Mutating a nanobody against an LprI family protein

The surface this nanobody covers is a helical face of a lysozyme inhibitor LprI family protein from Rosenbergiella collisarenosi, where nonpolar side chains lie among polar and charged ones. Every structure and outcome here is a model's prediction, and none is a laboratory measurement.

Target sequence, possibly a single domain: MSHTDGYLGYLSCTEKVYQHSEHLLSVSLIDYRNKIEALGDRETVKFFNQNQQDWLNYRDSTCRYLSSSAIKGSDAYTHLYQLCILTENYNRIDFLNRPIPIS

Starting nanobody (VHH): QVQLQESGGGLVQAGGSLRLSCAASGSSSSLKIMGWYRQAPGKQRELVAVIKNEDTTYADSVKGRFTISRDNAKNTVYLQMDSLRPEDTAVYYCNALKDVISLDSYWGQGTQVTVSS

Predicted structure:
């Protein structure tokens, strides 16, 4: 980060934060899923699995839409897309870190 | 069906080392996310370490002492445990999530680790 030139530095930093957000999302996901499973209700697991799949579809469609102002294949497109994805990832990570309703 | 089998647990003195292994069988492809949990008597099961591709995450209590690694050719994940403390005493469970879309989750039976002071 510190020695990278301006625009290329922004692209590289964004990519690193994006990759880190994907990893943190995966960790939060596996831990949350396992906590849901521990409740012992298969229907609750099914509902969460569907919720996660719907969220992935929402994230991807949203970020394609918000990146559509840039020329596809350009560095600007990649930058906008990664910013959108990492933002949605951290929102989802916050959701997955909330206490699970017990009952 | 995927089955996970842990090995490598046992009794060790404080300051010692153990290496846990978790072999996956019945899988046609690599499992996306693998990790280790542990459960001490009377406590909730807690996440110890997770590996996805080459990215790793550790619980604060084990950071710097434990190392998770993976051998994709053997479908095996390892937990190298160094500088063991009595509070590391627990049953250690291997866990895997097949992928982030299906969310199929698999658990091993667990292996006991006992650290004597």
């Amino acid at each position: 980060m510190s020695h990278t030139d301006g625009y290329l530095g922004y692209l590289s930093c964004t990519e690193k934060v994006y990759q880190h957000s994907e990893h943190l999302l995966s960790v939060s996901l596996i831990d949350y899923r396992n906590k849901i499973e521990a409740l012992g209700d298969r229907e609750t697991v099914k509902f969460f699995n569907q919720n996660q799949q719907d969220w992935l579809n929402y994230r991807d469609s949203t970020c394609r839409y918000l990146s559509s102002s840039a020329i596809k294949g350009s560095d600007a497109y990649t930058h906008l897309y990664q910013l959108c994805i990492l933002t949605e990832n951290y929102n989802r990570i916050d959701f997955l870190n909330r206490p699970i309703p017990i009952s | 069906q995927v089955q996970l089998q842990e090995s490598g647990g046992g009794l060790v003195q404080a300051g010692g080392s153990l290496r846990l292994s978790c072999a996956a069988s019945g899988s046609s492809s690599s499992l996306k996310i693998m990790g280790w949990y542990r459960q001490a008597p009377g406590k909730q099961r807690e996440l110890v370490a997770v590996i996805k591709n080459e990215d790793t995450t550790y619980a604060d209590s084990v950071k710097g002492r434990f190392t998770i690694s993976r051998d994709n050719a053997k479908n095996t994940v390892y937990l190298q445990m160094d500088s063991l403390r009595p509070e590391d005493t627990a049953v250690y469970y291997c866990n895997a999530l097949k992928d982030v879309i299906s969310l199929d989750s698999y658990w091993g039976q667990g292996t006991q680790v006992t650290v004597s002071s």

Residues are numbered sequentially along each chain, not by an antibody scheme. Mutations are always in the binder, and each mutant is compared with the baseline, the best design so far. The first baseline is the starting nanobody, which the model cannot place on the target with confidence.

Our model estimates that L103K, in CDR3, diminishes binding. A nonpolar side chain becomes a flexible, positively charged one, but neither version docks reliably, so contacts cannot explain the loss.

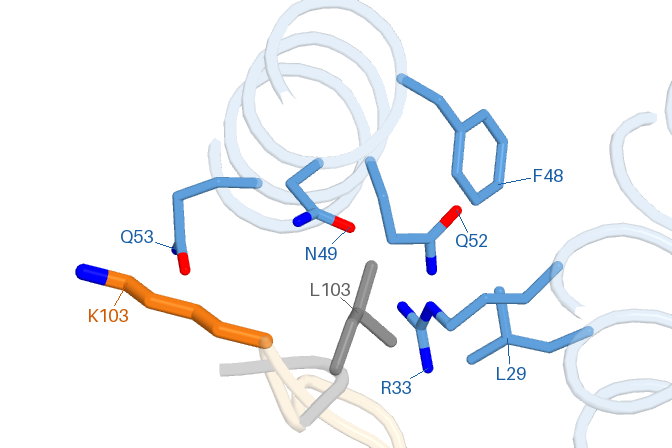
L103K near target Leu29, Arg33, Phe48 and Gln52, with the old side chain gray, the new one orange and target residues blue, as in all close-ups. Each close-up shows one of several predicted models, with close polar atoms joined by dashes; a bond that most other predictions lack is treated as absent in the text.

The predicted affinity of T56N/S105Y comes out behind the baseline. CDR2 gains an amide and CDR3 a bulky aromatic ring. The pose stays uncertain, and the two effects cannot be separated.

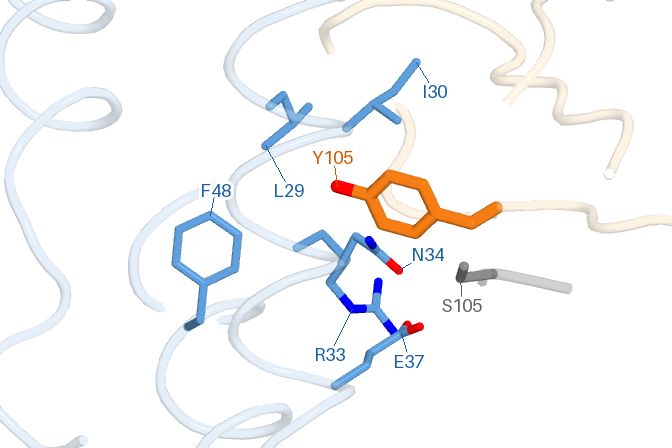
S105Y near target Ile30, Arg33, Asn34 and Glu37.

Our model suggests that S105D hinders recognition of the target. A negative charge replaces a small hydroxyl side chain in CDR3, again without a dependable pose to interpret.

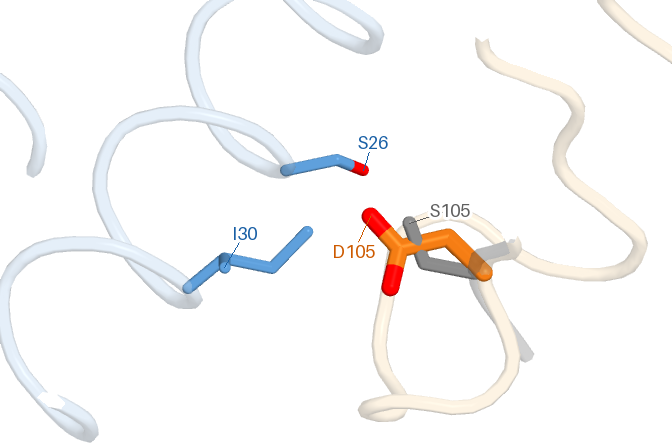
S105D near target Ser26 and Ile30, with the old binder laid onto the new pose.

It seems from the prediction that I33T/N95Y binds about as strongly as the baseline. This mutant does find a pose: Thr33 in CDR1 packs against and hydrogen-bonds to target Ser26, while Tyr95 in CDR3 rests on target Ile30. Those contacts bring no clear advantage, and the pair is not kept.

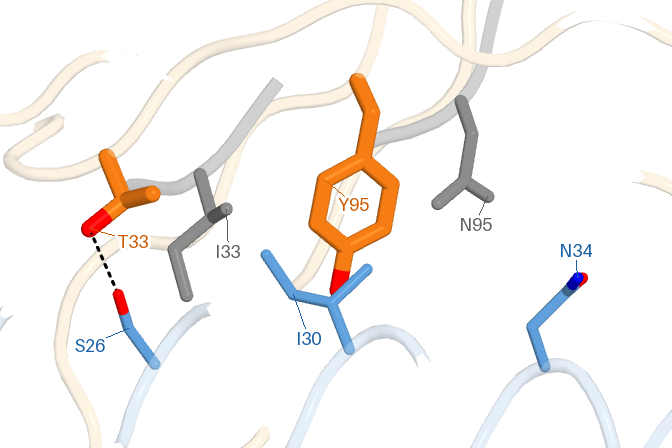
I33T/N95Y with target Ser26, Ile30 and Asn34.

Our model estimates that D55L leaves binding about unchanged. Leucine removes a charge from CDR2 and lies against target His23, where the aspartate had no settled placement. The starting sequence remains the baseline.

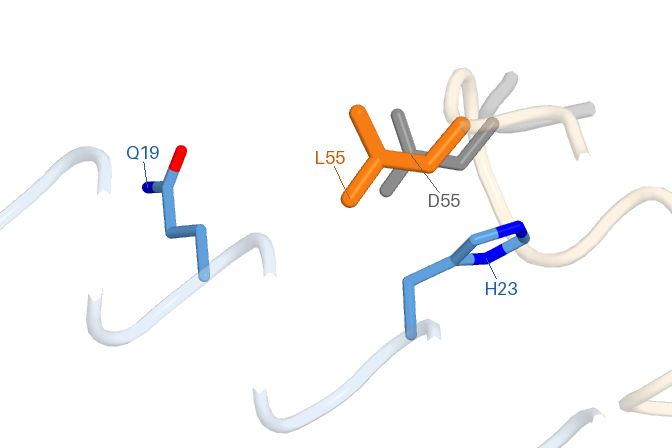
D55L with target Gln19 and His23.

The computed affinity of I33G falls behind the baseline. Glycine removes a CDR1 side chain and may loosen the loop, though with no trustworthy pose this is only a guess.

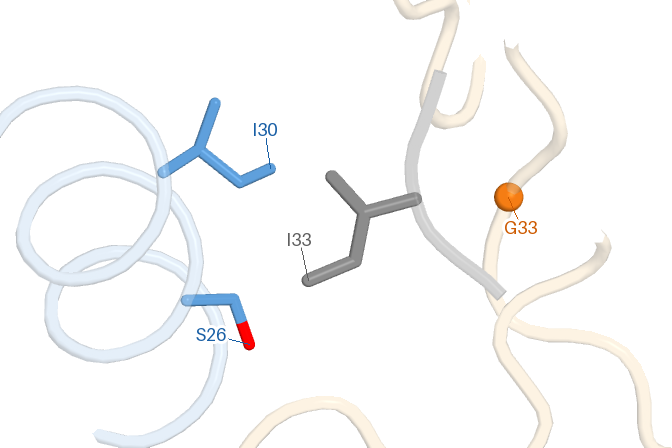
I33G near target Ser26 and Ile30.

Our model suggests that L103R hinders recognition. Docking remains unresolved, but arginine and lysine both fare worse than leucine here, which hints that this CDR3 position disfavors positive charge.

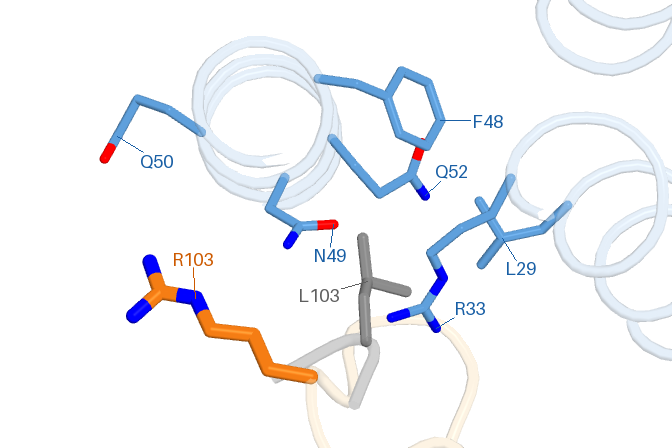
L103R near target Leu29, Arg33, Phe48 and Gln52.

D55N/S102R appears, in the model, to bind less strongly than the baseline. It neutralizes an acid in CDR2 and adds a positive charge to CDR3. No reliable interface emerges to show which mutation matters.

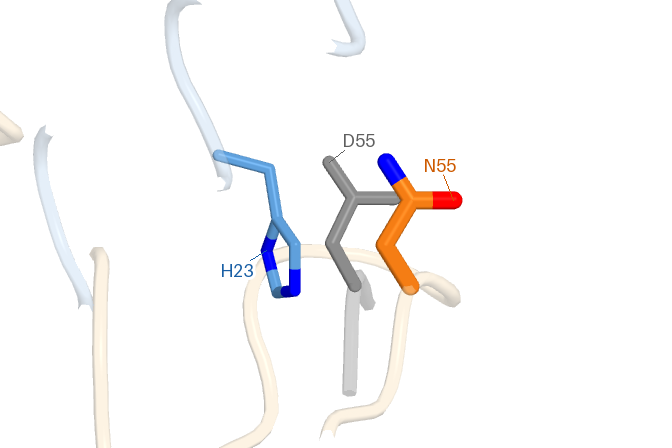
D55N near target His23.

Our model estimates that D55F/V100I greatly boosts binding, and this mutant becomes the baseline. The nanobody now has a defined pose. In CDR2, Phe55 packs against target Gln19, His20 and His23. In CDR3, Ile100 lies on target Ser26 and Leu29, and its backbone hydrogen-bonds to Gln52. A broad ring plausibly suits the flat histidine side chains, and the extra carbon of isoleucine may improve the fit against Leu29, but this mutant cannot divide the credit.

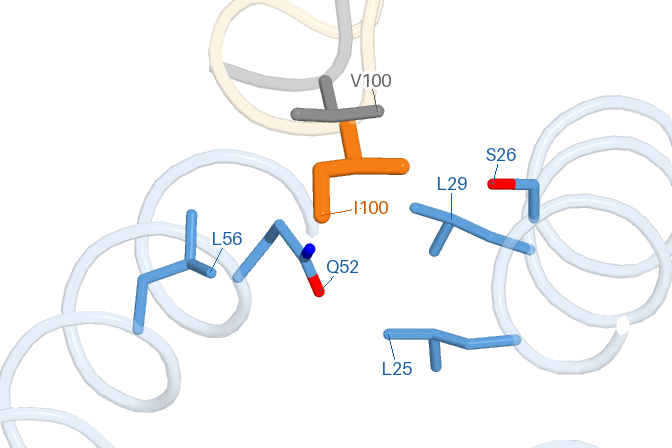
V100I with target Leu25, Ser26, Leu29, Gln52 and Leu56.

The predicted affinity of V50W/F55N comes out far behind the new baseline. These CDR2 mutations replace Val50, which sat against target Val27, and the ring that covered Gln19, His20 and His23. The model no longer settles on a pose. Tryptophan may be too large, asparagine may cover too little, or both.

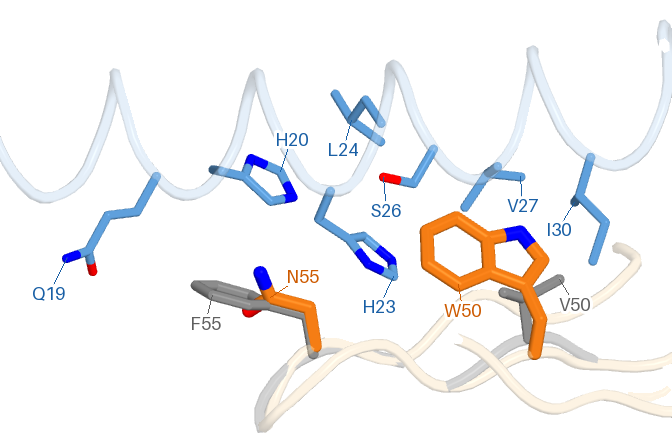
V50W/F55N near target Gln19, His20, His23 and Val27, with the mutant laid onto the earlier design's pose.

Our model suggests that F55G severely hinders recognition. Glycine only grazes target His23. CDR3 also suffers, as Ile100 loses its backbone bond to target Gln52 and Ile101 leaves target Leu56. New hydrogen bonds from binder Lys52 to Ser26 and from the binder Thr56 backbone to His23 do not compensate, nor does Leu97 reaching target Leu29. This single mutation suggests that the ring steadies the wider interface.

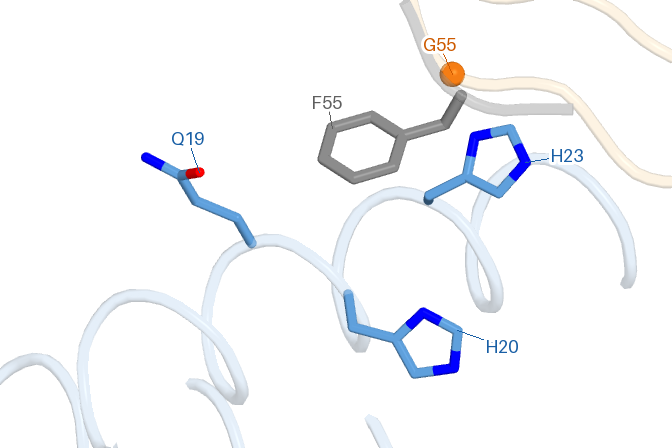
F55G with target Gln19, His20 and His23.

E54Q/L103I seems, by prediction, to bind less strongly than the baseline. Position 54 in CDR2 only brushes target Gln19 with either side chain. Ile103 keeps leucine's packing on target Leu29, Phe48, Asn49 and Gln52 and its backbone bond to Arg33, and also packs against Arg33. Binder Lys52 trades packing on Ser26 for a hydrogen bond, and Leu97 reaches Leu29. The contacts do not account for the decline.

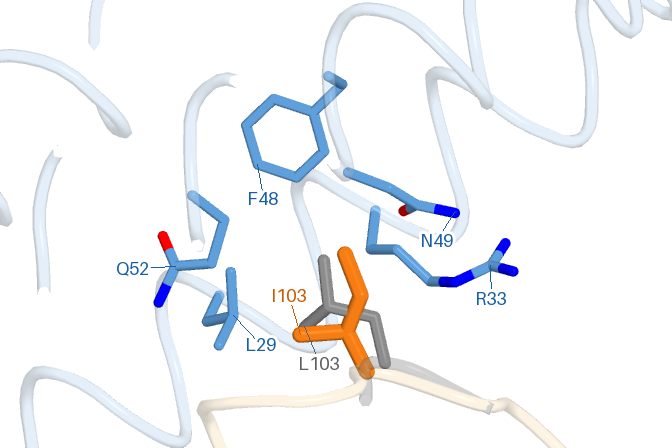
L103I with target Leu29, Arg33, Phe48, Asn49 and Gln52.

Our model estimates that F55Q diminishes binding. Glutamine still lies on target His23 but gives up Gln19 and His20, while binder Lys52 gains a hydrogen bond to Ser26. A narrow, flexible amide apparently covers this patch less well than a ring.

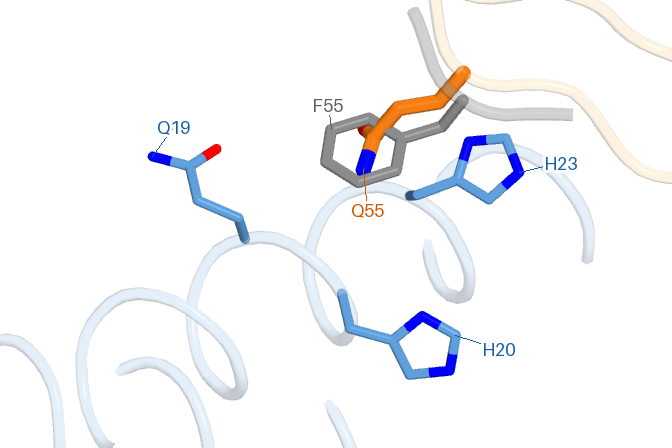
F55Q with target Gln19, His20 and His23.

The computed affinity of K52R comes out ahead, and the mutation joins the baseline. Lysine at this CDR2 position packed on target His23 and Ser26. Arginine keeps His23, hydrogen-bonds to Ser26 and extends to Glu22. Lysine made a bond to Ser26 in several poorer mutants, so the gain may owe more to the broad, positive guanidinium group and the reach toward acidic Glu22.

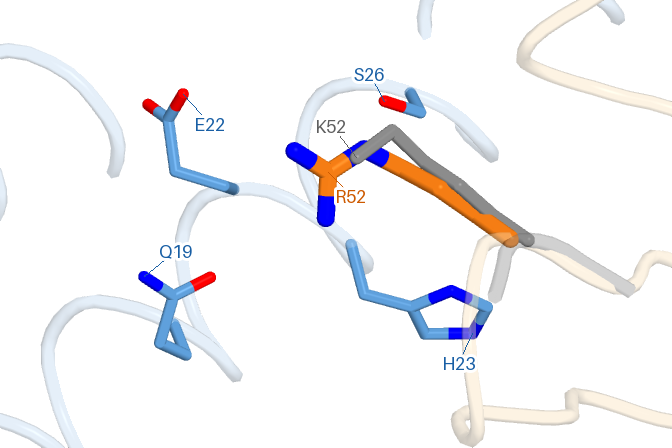
K52R with target Gln19, Glu22, His23 and Ser26.

Our model suggests that I100H/L103Y hinders recognition. His100 hydrogen-bonds to target Glu22 and packs on it, Leu25 and Leu56, but loses isoleucine's contact with Leu29 and the backbone bond to Gln52. Tyr103 keeps Asn49 and the backbone bond to Arg33, and bonds to Gln53, but leaves Leu29, Phe48 and Gln52. Among other shifts, framework Tyr37 loses its bond to target Asn34. The new polar contacts probably do not repay the lost nonpolar packing, though neither mutation can be blamed alone.

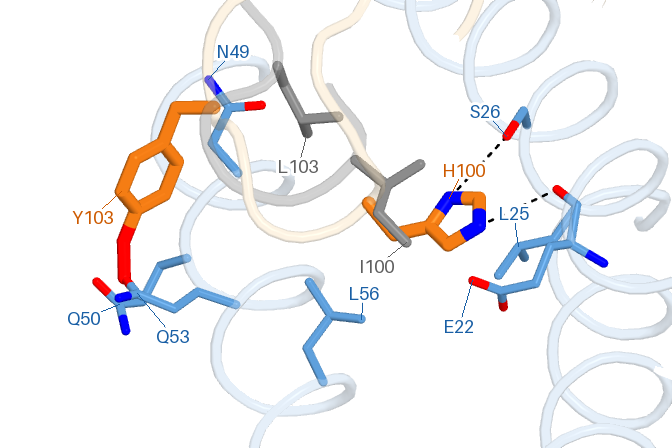
I100H/L103Y with target Glu22, Leu25, Asn49, Gln53 and Leu56.

F55Y appears, in the model, to bind about as strongly as the baseline. Tyrosine covers the same target Gln19, His20 and His23, and binder Ser105 gains packing on Arg33. The ring seems to be what counts, with the hydroxyl tolerated, and Phe55 stays.

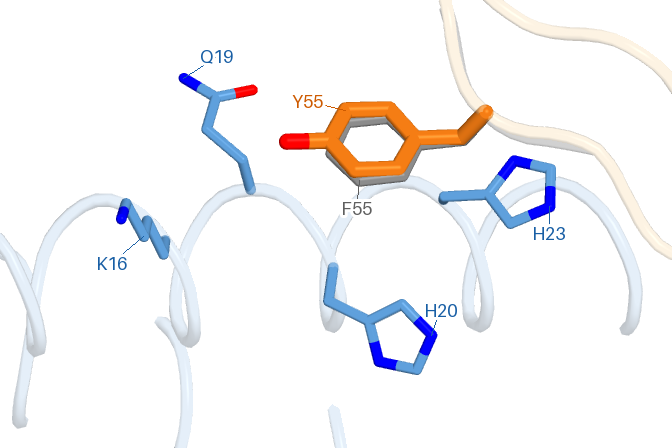
F55Y with target Lys16, Gln19, His20 and His23.

Our model estimates that S105L boosts binding, and it is carried forward. Serine at this CDR3 position only skimmed target Arg33, Asn34 and Glu37, whereas leucine packs against them, probably using the carbon-rich stems of these polar side chains. Binder Leu97 gains packing on Leu29 and Arg33, and framework Trp107 hydrogen-bonds to Asn34, although binder Tyr37 and Leu47 lose packing on Asn34 and Asp31, respectively. A medium-sized nonpolar residue may fit better than the aspartate or tyrosine tried earlier, but those were tested without a settled pose, and tyrosine alongside another mutation.

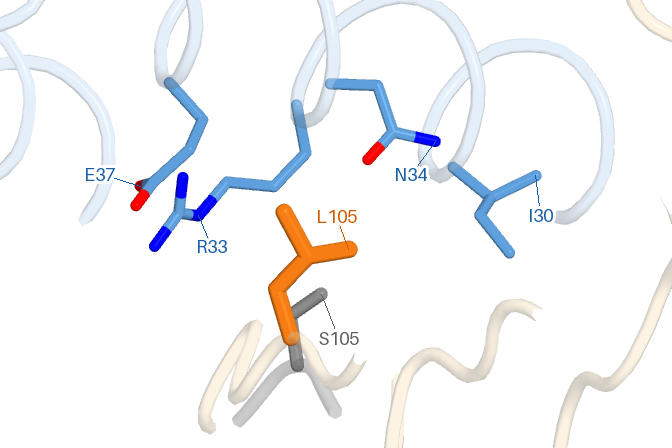
S105L with target Ile30, Arg33, Asn34 and Glu37.

The best design overall carries K52R/D55F/V100I/S105L. It has a confidently modelled interface and is predicted to bind far better than the start.

Final sequence: QVQLQESGGGLVQAGGSLRLSCAASGSSSSLKIMGWYRQAPGKQRELVAVIRNEFTTYADSVKGRFTISRDNAKNTVYLQMDSLRPEDTAVYYCNALKDIISLDLYWGQGTQVTVSS

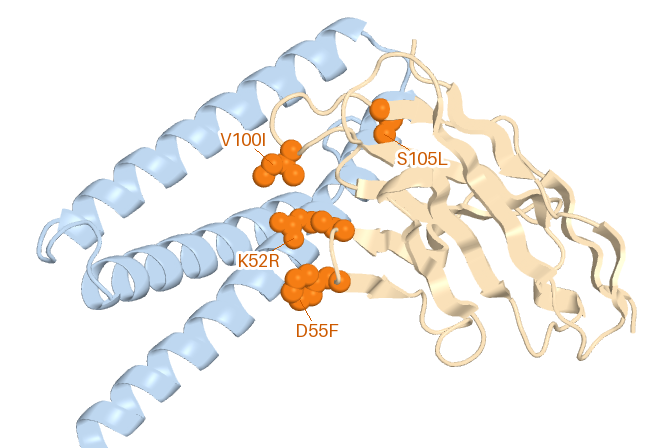
The final complex, with the target pale blue, the binder pale orange and the side chains that differ from the start as orange spheres.

On this target, the predictions favor broad side-chain packing along the helices, supported by hydrogen bonds. The clearest preference is an aromatic ring at binder position 55, phenylalanine or tyrosine, over target Gln19, His20 and His23. Beside it, arginine at 52 is favored over lysine for spanning Glu22, His23 and Ser26.

In CDR3, the predictions favor aliphatic side chains. Leu105 covers target Arg33, Asn34 and Glu37, and Leu103 sits against Arg33, Phe48, Asn49 and Gln52. Leu97 and Ile100 meet Leu29, and Ile101 meets Leu56, although their individual contributions are not isolated. The model also places binder Ile33 on Ser26 and Ile30, and Val50 on Val27. Hydrogen bonds run from binder Thr57 to His23, from Tyr37 to Asp31, and from Tyr37, Asn95 and Trp107 to Asn34.

The predictions disfavor glycine or glutamine in place of the ring at 55 and, on the weaker evidence of uncertain poses, positive charge at 103, aspartate at 105 and glycine at 33. They also argue against buying extra hydrogen bonds at the cost of packing on the target's histidines or its Leu29 and Phe48.